# Fitting an antibody to DCN1

A lone tyrosine sits on a helix at this site, among leucines, valines and a scattering of acidic side chains. It belongs to our target, Defective in cullin neddylation protein 1 (DCN1) from Yarrowia lipolytica.

The target sequence: MVRSDWRAQEIRRVMTFTGSKEKTARDALEKFDWNVEVAIDHILNTPQVDLSGASKVFDKYRNADSDEIDLDGTIQYITDLGLSLEEPTVLAVAMTAGSPSVGTFTRKPFVEGWAAIGGDTLPAQQKLCRSFAESMTSLNADFQKIYKFTYGFLLQEGQRVLPQETAVDYWRLLLTGKYEHLDKWLSFVTEKYKRNISRDAWNMLYEFMLFQAKDPSLESYDEDGAWPSVIDEYVEFLKE

The starting antibody Fv: VH: QVQLQQSGPRLVRPSQTLSLTCAISGDSVSDNIAAWSWIRQSPSRGLEWLGYTYYISKWYNKYAVSVESRITVNPDTSRNQFTLQLNSVTPEDTALYYCARLEKITMGGIYFDYWGQGTLVTVSS VL: QSALTQPASVSGSPGQSITISCTGTSSDVGRYNYVHWYQQHPDKAPKVLLKEVSIRPSGVSSRFSGSKSGNTASLTISGLQAEDQADYHCQSYDSSSTYVFGGGTKLTVL

Folding the sequences together gives this model.
């Protein structure tokens, strides 16, 4: 009994039934333990996203030796998107393209992230960046995703909390013109709190900003509620 | 405060290797939003960037085209320093050599914010 | 042969304003806003004076200002003072040459 050809036969069977390419058929079969019916069903009910366009954009900026977009490639890419390195829209790009850290992009997250939203060419990505910039003008759900993404994106290897000075810089970047009391918050953090910033503190500031927008006098603020202690301390600072 | 302290010989013979060291205090050579650079200065060429090394999940290097066949910049994480090695020097390599930090690569601009004190290196027989 | 062209020297009297030019090409100064200025006193390392054309780092006097038009960036020093006597270097970014500098300008305060 020749075991060597049964996988090839299963792959061809999936390809014939679905019209998919060999890699798509093989990947589905491997994912579903070579169950042909489940693999076929998955392929037929999953939209096929063409990755070739975003892959060509990646190729333009990659380091030839590493198949990664390094610092130089990042500078060129962000500039070609029509963005400055110092504008908050760059964080939306980093989130969309699944950048693992500042100054780099890797192929798989980049290509899949852009392809999923129609960023198949550099001009398409440029247009999407204008949409990102528009969505980042107010405290909304889309902006909240970018805000939360930023904390993990800035952490260095081995850090459990974000250094205060980094958090302050990025709060200014993200929240200027969006949070009326930003200067008060930054004063509180630097003059009273004086600690590095936990992920919970970072995320819960956003929830507090939404709460404060609905209740500017903070009449319904509950010190016994689910707010972290840093927000309780901030509310006391505001009432002084 | 970040400080950069240079060391190394000031006289090198033609065809030999120029080696300089830059020790870092107040920051880490593996800081993933900084790049650690060598820049030289001469009356005829002014300031000239030579190359850098930086760490983002792995080590990267980039070198100026003019010296890329002769230059190596290496980090040393155990001593928190980085080195310049320039092979096959000629009198044209006589210059004041600086190490410098490229600050906040993605979100702070791409400029050199901290510089070493400089080392005048003479290449002559 | 520096990639960016600066005048070799400029001079001015205390209280005057002077301007130092930095001319590149459409592939560097004309393409990127990553144009920076460094001040270098004798026997000292360069120190960043302006970044991204016109942004002053903390501690830099408002007498220093910057602008860019086409392929030329400009540094303006108003209210010239004796301590402004130094060398001034511009820097830009180019996708093929990476970090490029001007030849430097010696400012003499008369």
């Amino acid at each position: 009994m020749v075991r060597s050809d049964w996988r090839a036969q299963e792959i061809r069977r999936v390809m014939t039934f679905t019209g998919s390419k060999e890699k798509t058929a093989r990947d589905a079969l491997e994912k579903f333990d070579w169950n042909v019916e489940v693999a076929i069903d998955h392929i037929l009910n999953t939209p096929q996203v063409d990755l070739s366009g975003a892959s060509k954009v990646f190729d333009k900026y990659r380091n030839a030796d590493s198949d990664e977009i390094d610092l130089d490639g990042t500078i060129q890419y962000i500039t070609d998107l029509g963005l400055s390195l110092e504008e908050p829209t760059v964080l939306a790009v980093a989130m969309t393209a699944g950048s693992p850290s500042v100054g780099t992009f890797t192929r798989k997250p980049f290509v899949e992230g852009w392809a999923a939203i129609g960023g198949d060419t550099l001009p398409a990505q440029q247009k999407l960046c204008r949409s990102f910039a528009e969505s980042m003008t107010s405290l909304n759900a889309d902006f909240q995703k970018i805000y939360k993404f930023t904390y993990g994106f800035l952490l260095q290897e081995g850090q459990r909390v974000l250094p205060q000075e980094t958090a302050v810089d990025y709060w200014r970047l993200l929240l200027t013109g969006k949070y009326e009391h930003l200067d008060k918050w930054l004063s509180f953090v630097t003059e009273k709190y004086k600690r590095n910033i936990s992920r919970d503190a970072w995320n819960m500031l956003y929830e507090f900003m939404l709460f404060q927008a609905k209740d500017p006098s903070l009449e319904s603020y509950d010190e016994d509620g689910a707010w972290p202690s840093v927000i309780d301390e901030y509310v006391e600072f505001l009432k002084e | 405060q970040v400080q950069l302290q240079q060391s190394g010989p000031r006289l090198v013979r033609p065809s030999q290797t120029l080696s300089l060291t830059c020790a870092i205090s107040g920051d880490s050579v593996s800081d993933n939003i900084a790049a650690w650079s060598w820049i030289r200065q001469s009356p005829s060429r002014g300031l000239e960037w030579l190359g850098y090394t930086y760490y983002i999940s792995k080590w990267y290097n980039k070198y100026a085209v003019s010296v890329e066949s002769r230059i190596t910049v290496n980090p040393d994480t155990s001593r928190n320093q980085f080195t310049l090695q320039l092979n096959s020097v000629t009198p044209e390599d006589t210059a004041l050599y600086y190490c410098a930090r490229l600050e906040k690569i993605t979100m702070g601009g791409i400029y050199f914010d901290y510089w070493g004190q400089g080392t005048l290196v003479t290449v002559s027989s | 042969q520096s990639a960016l062209t600066q005048p070799a020297s400029v001079s001015g009297s205390p209280g005057q304003s002077i301007t130092i030019s930095c001319t590149g090409t459409s592939s560097d100064v004309g393409r990127y806003n990553y144009v920076h200025w460094y001040q270098q006193h004798p026997d000292k390392a360069p120190k960043v004076l302006l970044k991204e054309v016109s942004i002053r780092p903390s501690g830099v006097s408002s007498r220093f200002s910057g602008s860019k038009s086409g392929n030329t960036a400009s540094l303006t020093i108003s209210g010239l003072q004796a301590e402004d006597q130094a060398d001034y270097h511009c820097q830009s970014y180019d996708s093929s040459s990476t970090y490029v500098f001007g030849g430097g300008t010696k400012l003499t305060v008369l």

Every outcome here is a prediction drawn from a computed structure, with nothing measured. Residues are numbered sequentially along each chain, not by an antibody scheme. Each variant is compared with the working design, the best one so far.

## The heavy-chain CDR3 and its neighbours

What happens when heavy-chain M107N is paired with light-chain I55M? Met107 rests against target Val90, while Ile55 has no lasting contact. The pair is predicted to be neutral and is not kept. Asn107 only grazes the target and Met55 stays unengaged, but heavy-chain Ile105 now meets target Leu85 and Val102, perhaps compensating.

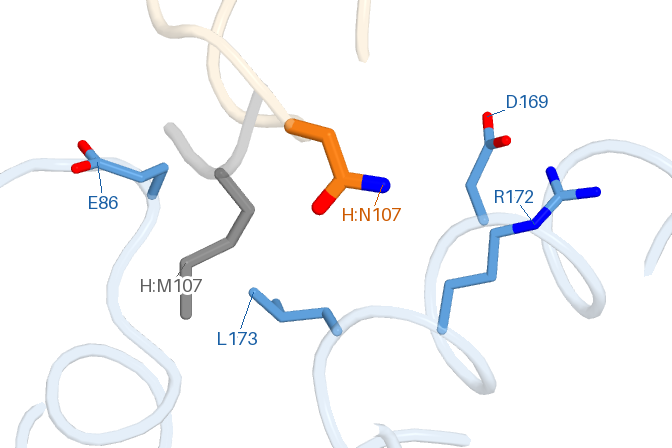
Heavy-chain M107N near target Glu86, Asp169, Arg172 and Leu173 (blue), with the old side chain (gray) overlaid on the pose of the new one (orange). Dashes in these pictures mark polar contacts in a single prediction; the text counts only contacts that most of the models share.

How does heavy-chain I105F fare alongside light-chain Y93H? Ile105 has no consistent partner, whereas Tyr93 hydrogen-bonds to target Asp72 and touches Ile75. The modelled interface holds roughly level, so the starting design stays. His93 preserves both contacts, and the phenylalanine reaches target Leu71, Leu85, Val102 and Gly103. Losses elsewhere, including the bond from light-chain Tyr34 to target Thr79, may offset that packing.

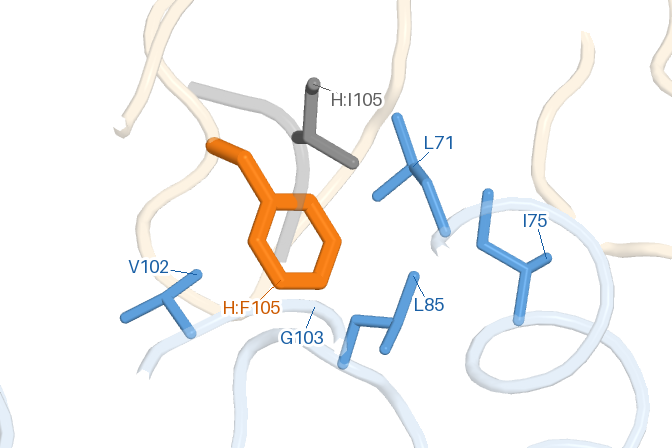
Heavy-chain I105F with target Leu71, Ile75, Leu85, Val102 and Gly103.

What about heavy-chain Y52F with light-chain I55F? Tyr52 lies against target Leu71, and Ile55 is unengaged. The result is a large predicted loss, and the pair is dropped. This variant cannot be placed reliably on the target, so contacts cannot explain the result or assign it to either replacement.

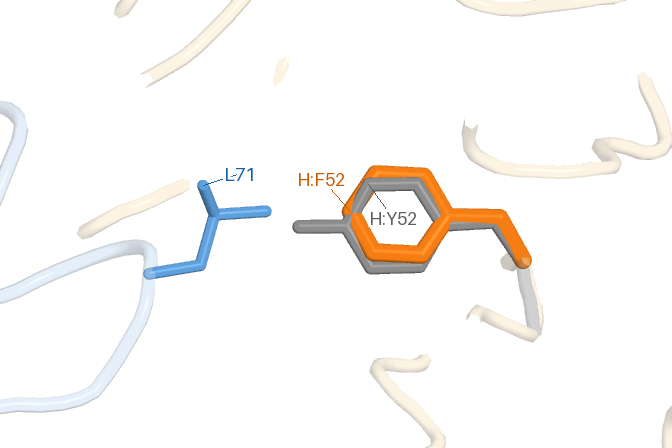
Heavy-chain Y52F and target Leu71, with the old binder overlaid on the new pose.

Does it matter if heavy-chain K104L and light-chain I55K come together? Neither original residue holds a contact with DCN1. The modelled interface improves, and both replacements enter the working design. Leu104 nestles against target Leu71, while Lys55 just brushes target Glu86. Hydrophobic burial and a favorable charge are both plausible reasons, but their effects cannot be separated.

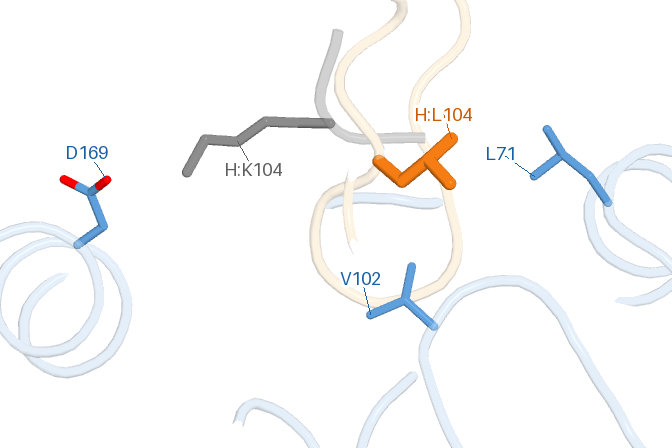
Heavy-chain K104L with target Leu71, Val102 and Asp169.

## The heavy-chain CDR1 edge

What does heavy-chain D31G do? Asp31 touches target Gln156 and hydrogen-bonds to it. Removing the side chain is predicted to be harmless, though the variant is not adopted. Glycine hardly reaches Gln156, but neighbouring heavy-chain Asn32 bonds to it through its own backbone, which may cover the loss.

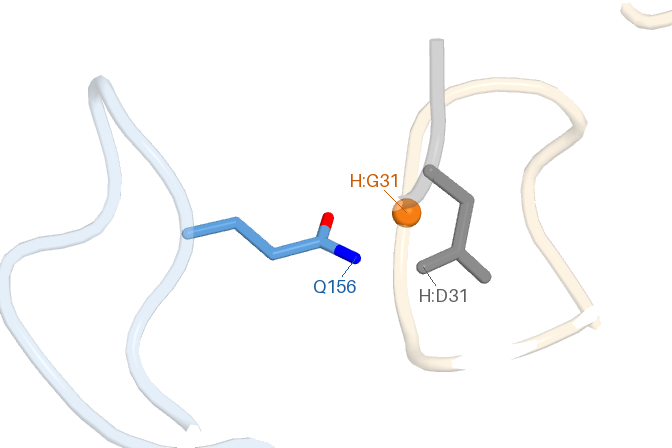
Heavy-chain D31G beside target Gln156.

And heavy-chain D31Q, which offers target Gln156 an amide in place of that acid? This too is predicted to be neutral, and Asp31 stays. Gln31 keeps the packing without the hydrogen bond. Together, the two variants suggest that this bond contributes little.

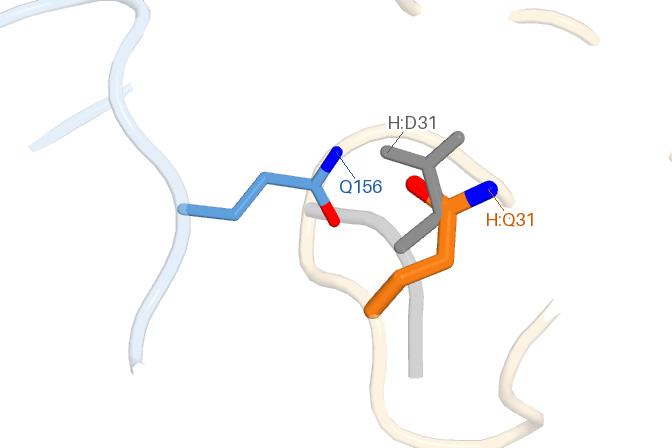
Heavy-chain D31Q beside target Gln156.

## The hydrophobic pocket and its acidic rim

What does heavy-chain I105F do alone? In the current working design, Ile105 contacts target Glu86 and Tyr170. The replacement is predicted to stabilize the complex and is carried forward. The ring retains those partners and adds target Asp169 and Leu173, probably by covering more surface. Its earlier neutral showing involved different contacts, another background and an accompanying replacement, so context seems to matter.

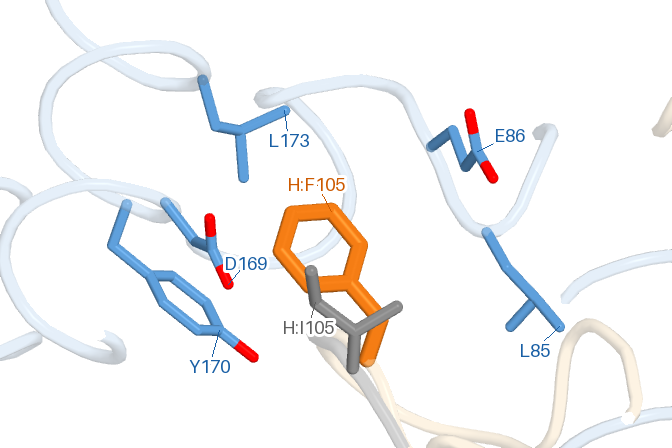
Heavy-chain I105F with target Leu85, Glu86, Asp169, Tyr170 and Leu173.

What follows from combining heavy-chain Y52R and light-chain K51Y? Tyr52 touches target Leu71, and the framework residue Lys51 forms a salt bridge with target Glu86. The combination is predicted to be deleterious and is set aside. Arg52 keeps the Leu71 contact and gains a salt bridge to target Asp72, while Tyr51 touches Glu86 without pairing with its charge. The trade of bridges may be uneven, although either replacement could be responsible.

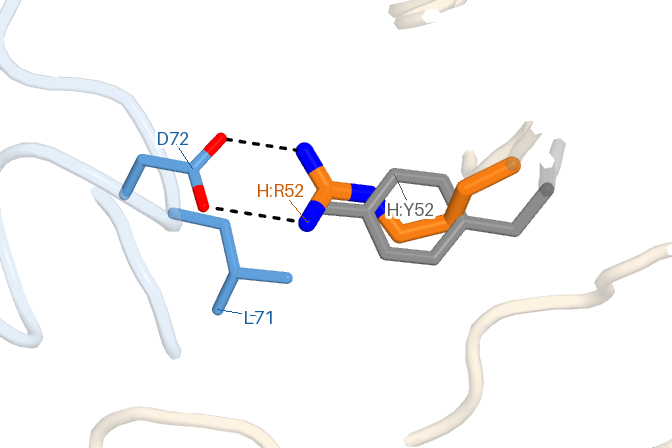
Heavy-chain Y52R with target Leu71 and Asp72.

How does the site respond to heavy-chain M107V? By now, Met107 occupies a pocket formed by target Thr74, Ile78, Val90, Gly103, Phe105 and Phe153. The modelled interface deteriorates sharply, so methionine stays. Valine keeps part of the packing and makes a backbone hydrogen bond to target Gly103, but loses the target's phenylalanines. A short, branched side chain probably cannot reach them. Met107 had not reached them either when M107N was tried, which may explain that earlier tolerance.

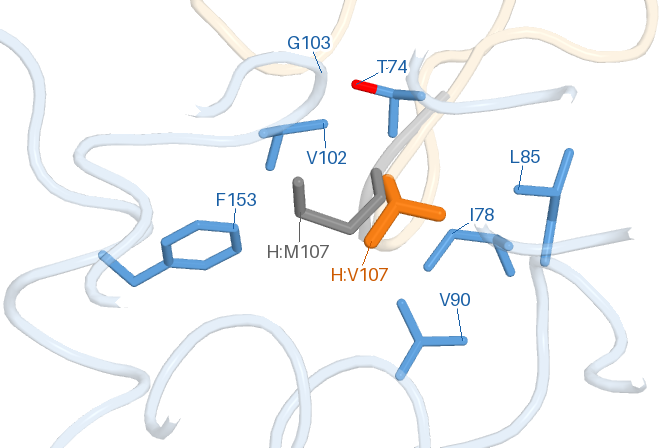
Heavy-chain M107V with target Thr74, Ile78, Leu85, Val90, Val102, Gly103 and Phe153.

What comes of reversing a charge with heavy-chain E103K? Glu103 sits close to target Asp169. The reversal brings a predicted gain and joins the working design. Lys103 forms a salt bridge with Asp169, and light-chain Glu52 gains a hydrogen bond to the backbone of target Glu86. Turning repulsion into attraction is the likely reason.

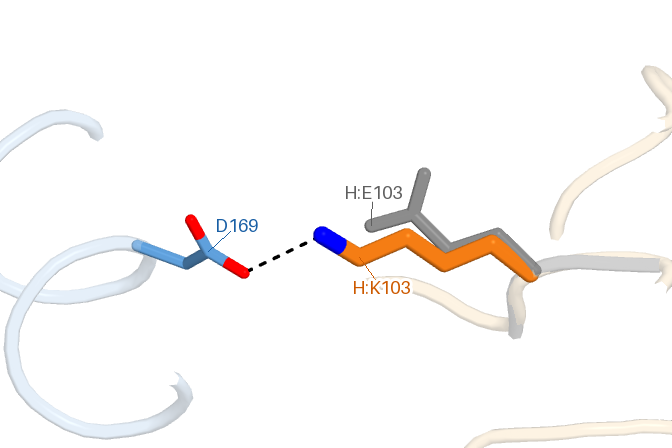
Heavy-chain E103K beside target Asp169.

## Across the heavy-chain CDR2 and CDR3

Does a small polar side chain, heavy-chain I56S, change things? Ile56 only skims target Ser101, Val102 and Thr104. The replacement is predicted to be neutral and is not retained. Serine hydrogen-bonds to Ser101 and Thr104, but such bonds may do little more than replace those made with water.

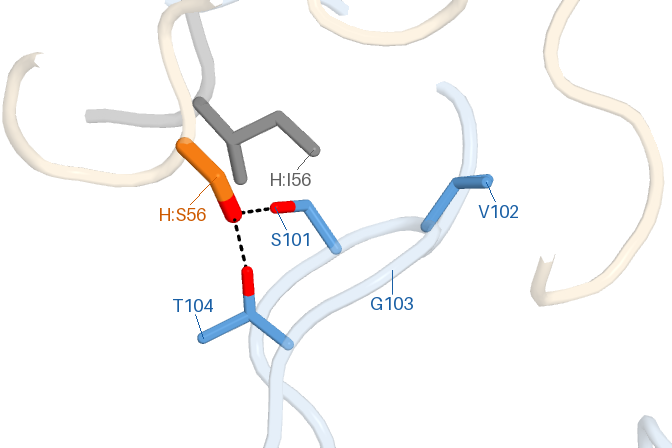
Heavy-chain I56S with target Ser101, Val102, Gly103 and Thr104.

Where does heavy-chain T106F with light-chain Y34Q lead? Thr106 touches target Val90 and hydrogen-bonds to Tyr170 and the Leu85 backbone. Tyr34 lies against target Ile75 and Leu85 and bonds to Thr79. The pair is predicted to be harmful and is left behind. Phe106 adds packing with target Leu91, Ala94, Phe153 and Tyr170 but gives up the Leu85 bond, while Gln34 retains only Leu85. The losses may outweigh the added packing, though neither replacement is tested alone.

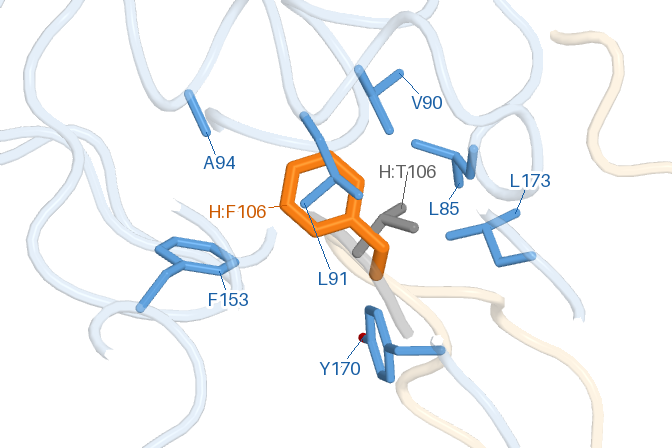
Heavy-chain T106F with target Leu85, Val90, Leu91, Ala94, Phe153, Tyr170 and Leu173.

What is the effect of heavy-chain L102W/M107H? Leu102 has no regular target partner, and Met107 fills the pocket. This variant is predicted to destabilize the complex severely and is discarded. Trp102 scarcely meets target Leu71, and His107 lies outside the pocket, bonding to target Asp169 and Tyr170. The salt bridge from heavy-chain Lys103 also disappears. Losing methionine's reach would fit the valine result, but the bulky tryptophan may contribute.

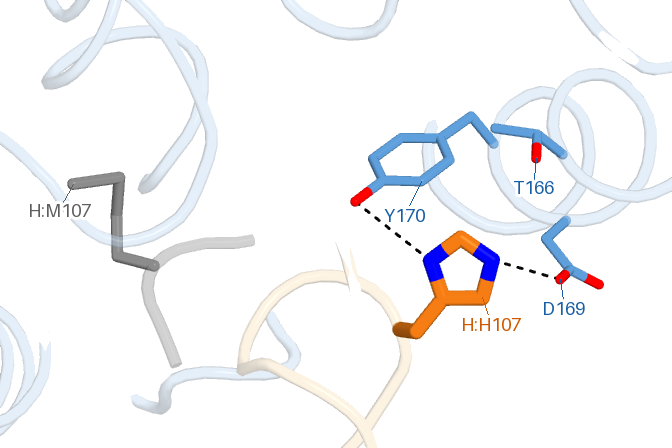
Heavy-chain M107H with target Thr166, Asp169 and Tyr170, the old binder overlaid on the new pose.

How about a long, charged side chain, heavy-chain I56R? Ile56 still makes only glancing contact with target Ser101, Val102 and Thr104. The modelled interface is essentially no better or worse, so isoleucine remains. Arginine hydrogen-bonds to the backbone of target Val102. As with serine, polar bonding at this loop seems to add little.

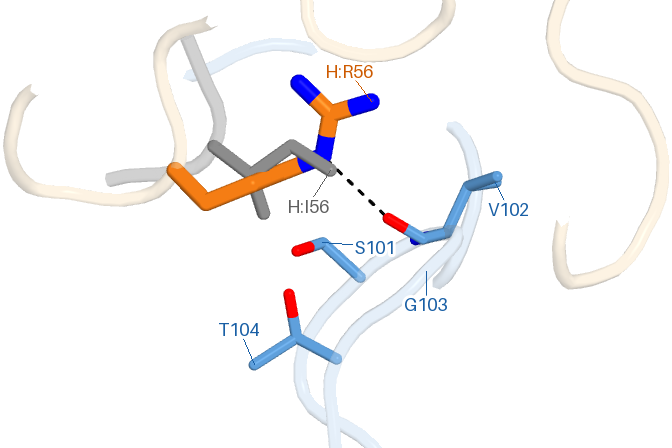
Heavy-chain I56R with target Ser101, Val102, Gly103 and Thr104.

## The whole interface

The best design overall carries heavy-chain E103K/K104L/I105F and light-chain I55K. It shows a large predicted gain over the start, with a confidently modelled interface.

Its sequence: VH: QVQLQQSGPRLVRPSQTLSLTCAISGDSVSDNIAAWSWIRQSPSRGLEWLGYTYYISKWYNKYAVSVESRITVNPDTSRNQFTLQLNSVTPEDTALYYCARLKLFTMGGIYFDYWGQGTLVTVSS VL: QSALTQPASVSGSPGQSITISCTGTSSDVGRYNYVHWYQQHPDKAPKVLLKEVSKRPSGVSSRFSGSKSGNTASLTISGLQAEDQADYHCQSYDSSSTYVFGGGTKLTVL

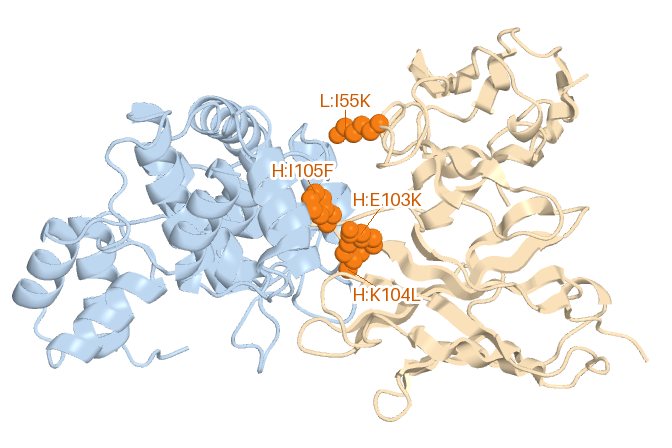
The final complex, with DCN1 pale blue, the antibody pale orange and side chains that differ from the start as orange spheres.

The predictions favor a heavy-chain CDR3 that combines hydrophobic reach with complementary charge. That means a long, flexible, nonpolar side chain at 107 to reach target Phe105 and Phe153, an aromatic ring at 105 against target Tyr170 and Leu173, and a positive charge at 103 facing target Asp169. Heavy-chain Leu104, against target Leu71, is favored together with light-chain Lys55.

Around that core, the predictions support keeping heavy-chain Tyr52 and Thr106 and light-chain Tyr34 and Lys51, although this evidence comes from paired replacements. Heavy-chain positions 31 and 56 appear tolerant. The choices to avoid are shortening the side chain that fills the pocket or making it polar, placing an acid beside target Asp169, and assuming that new contacts will repay the loss of established ones.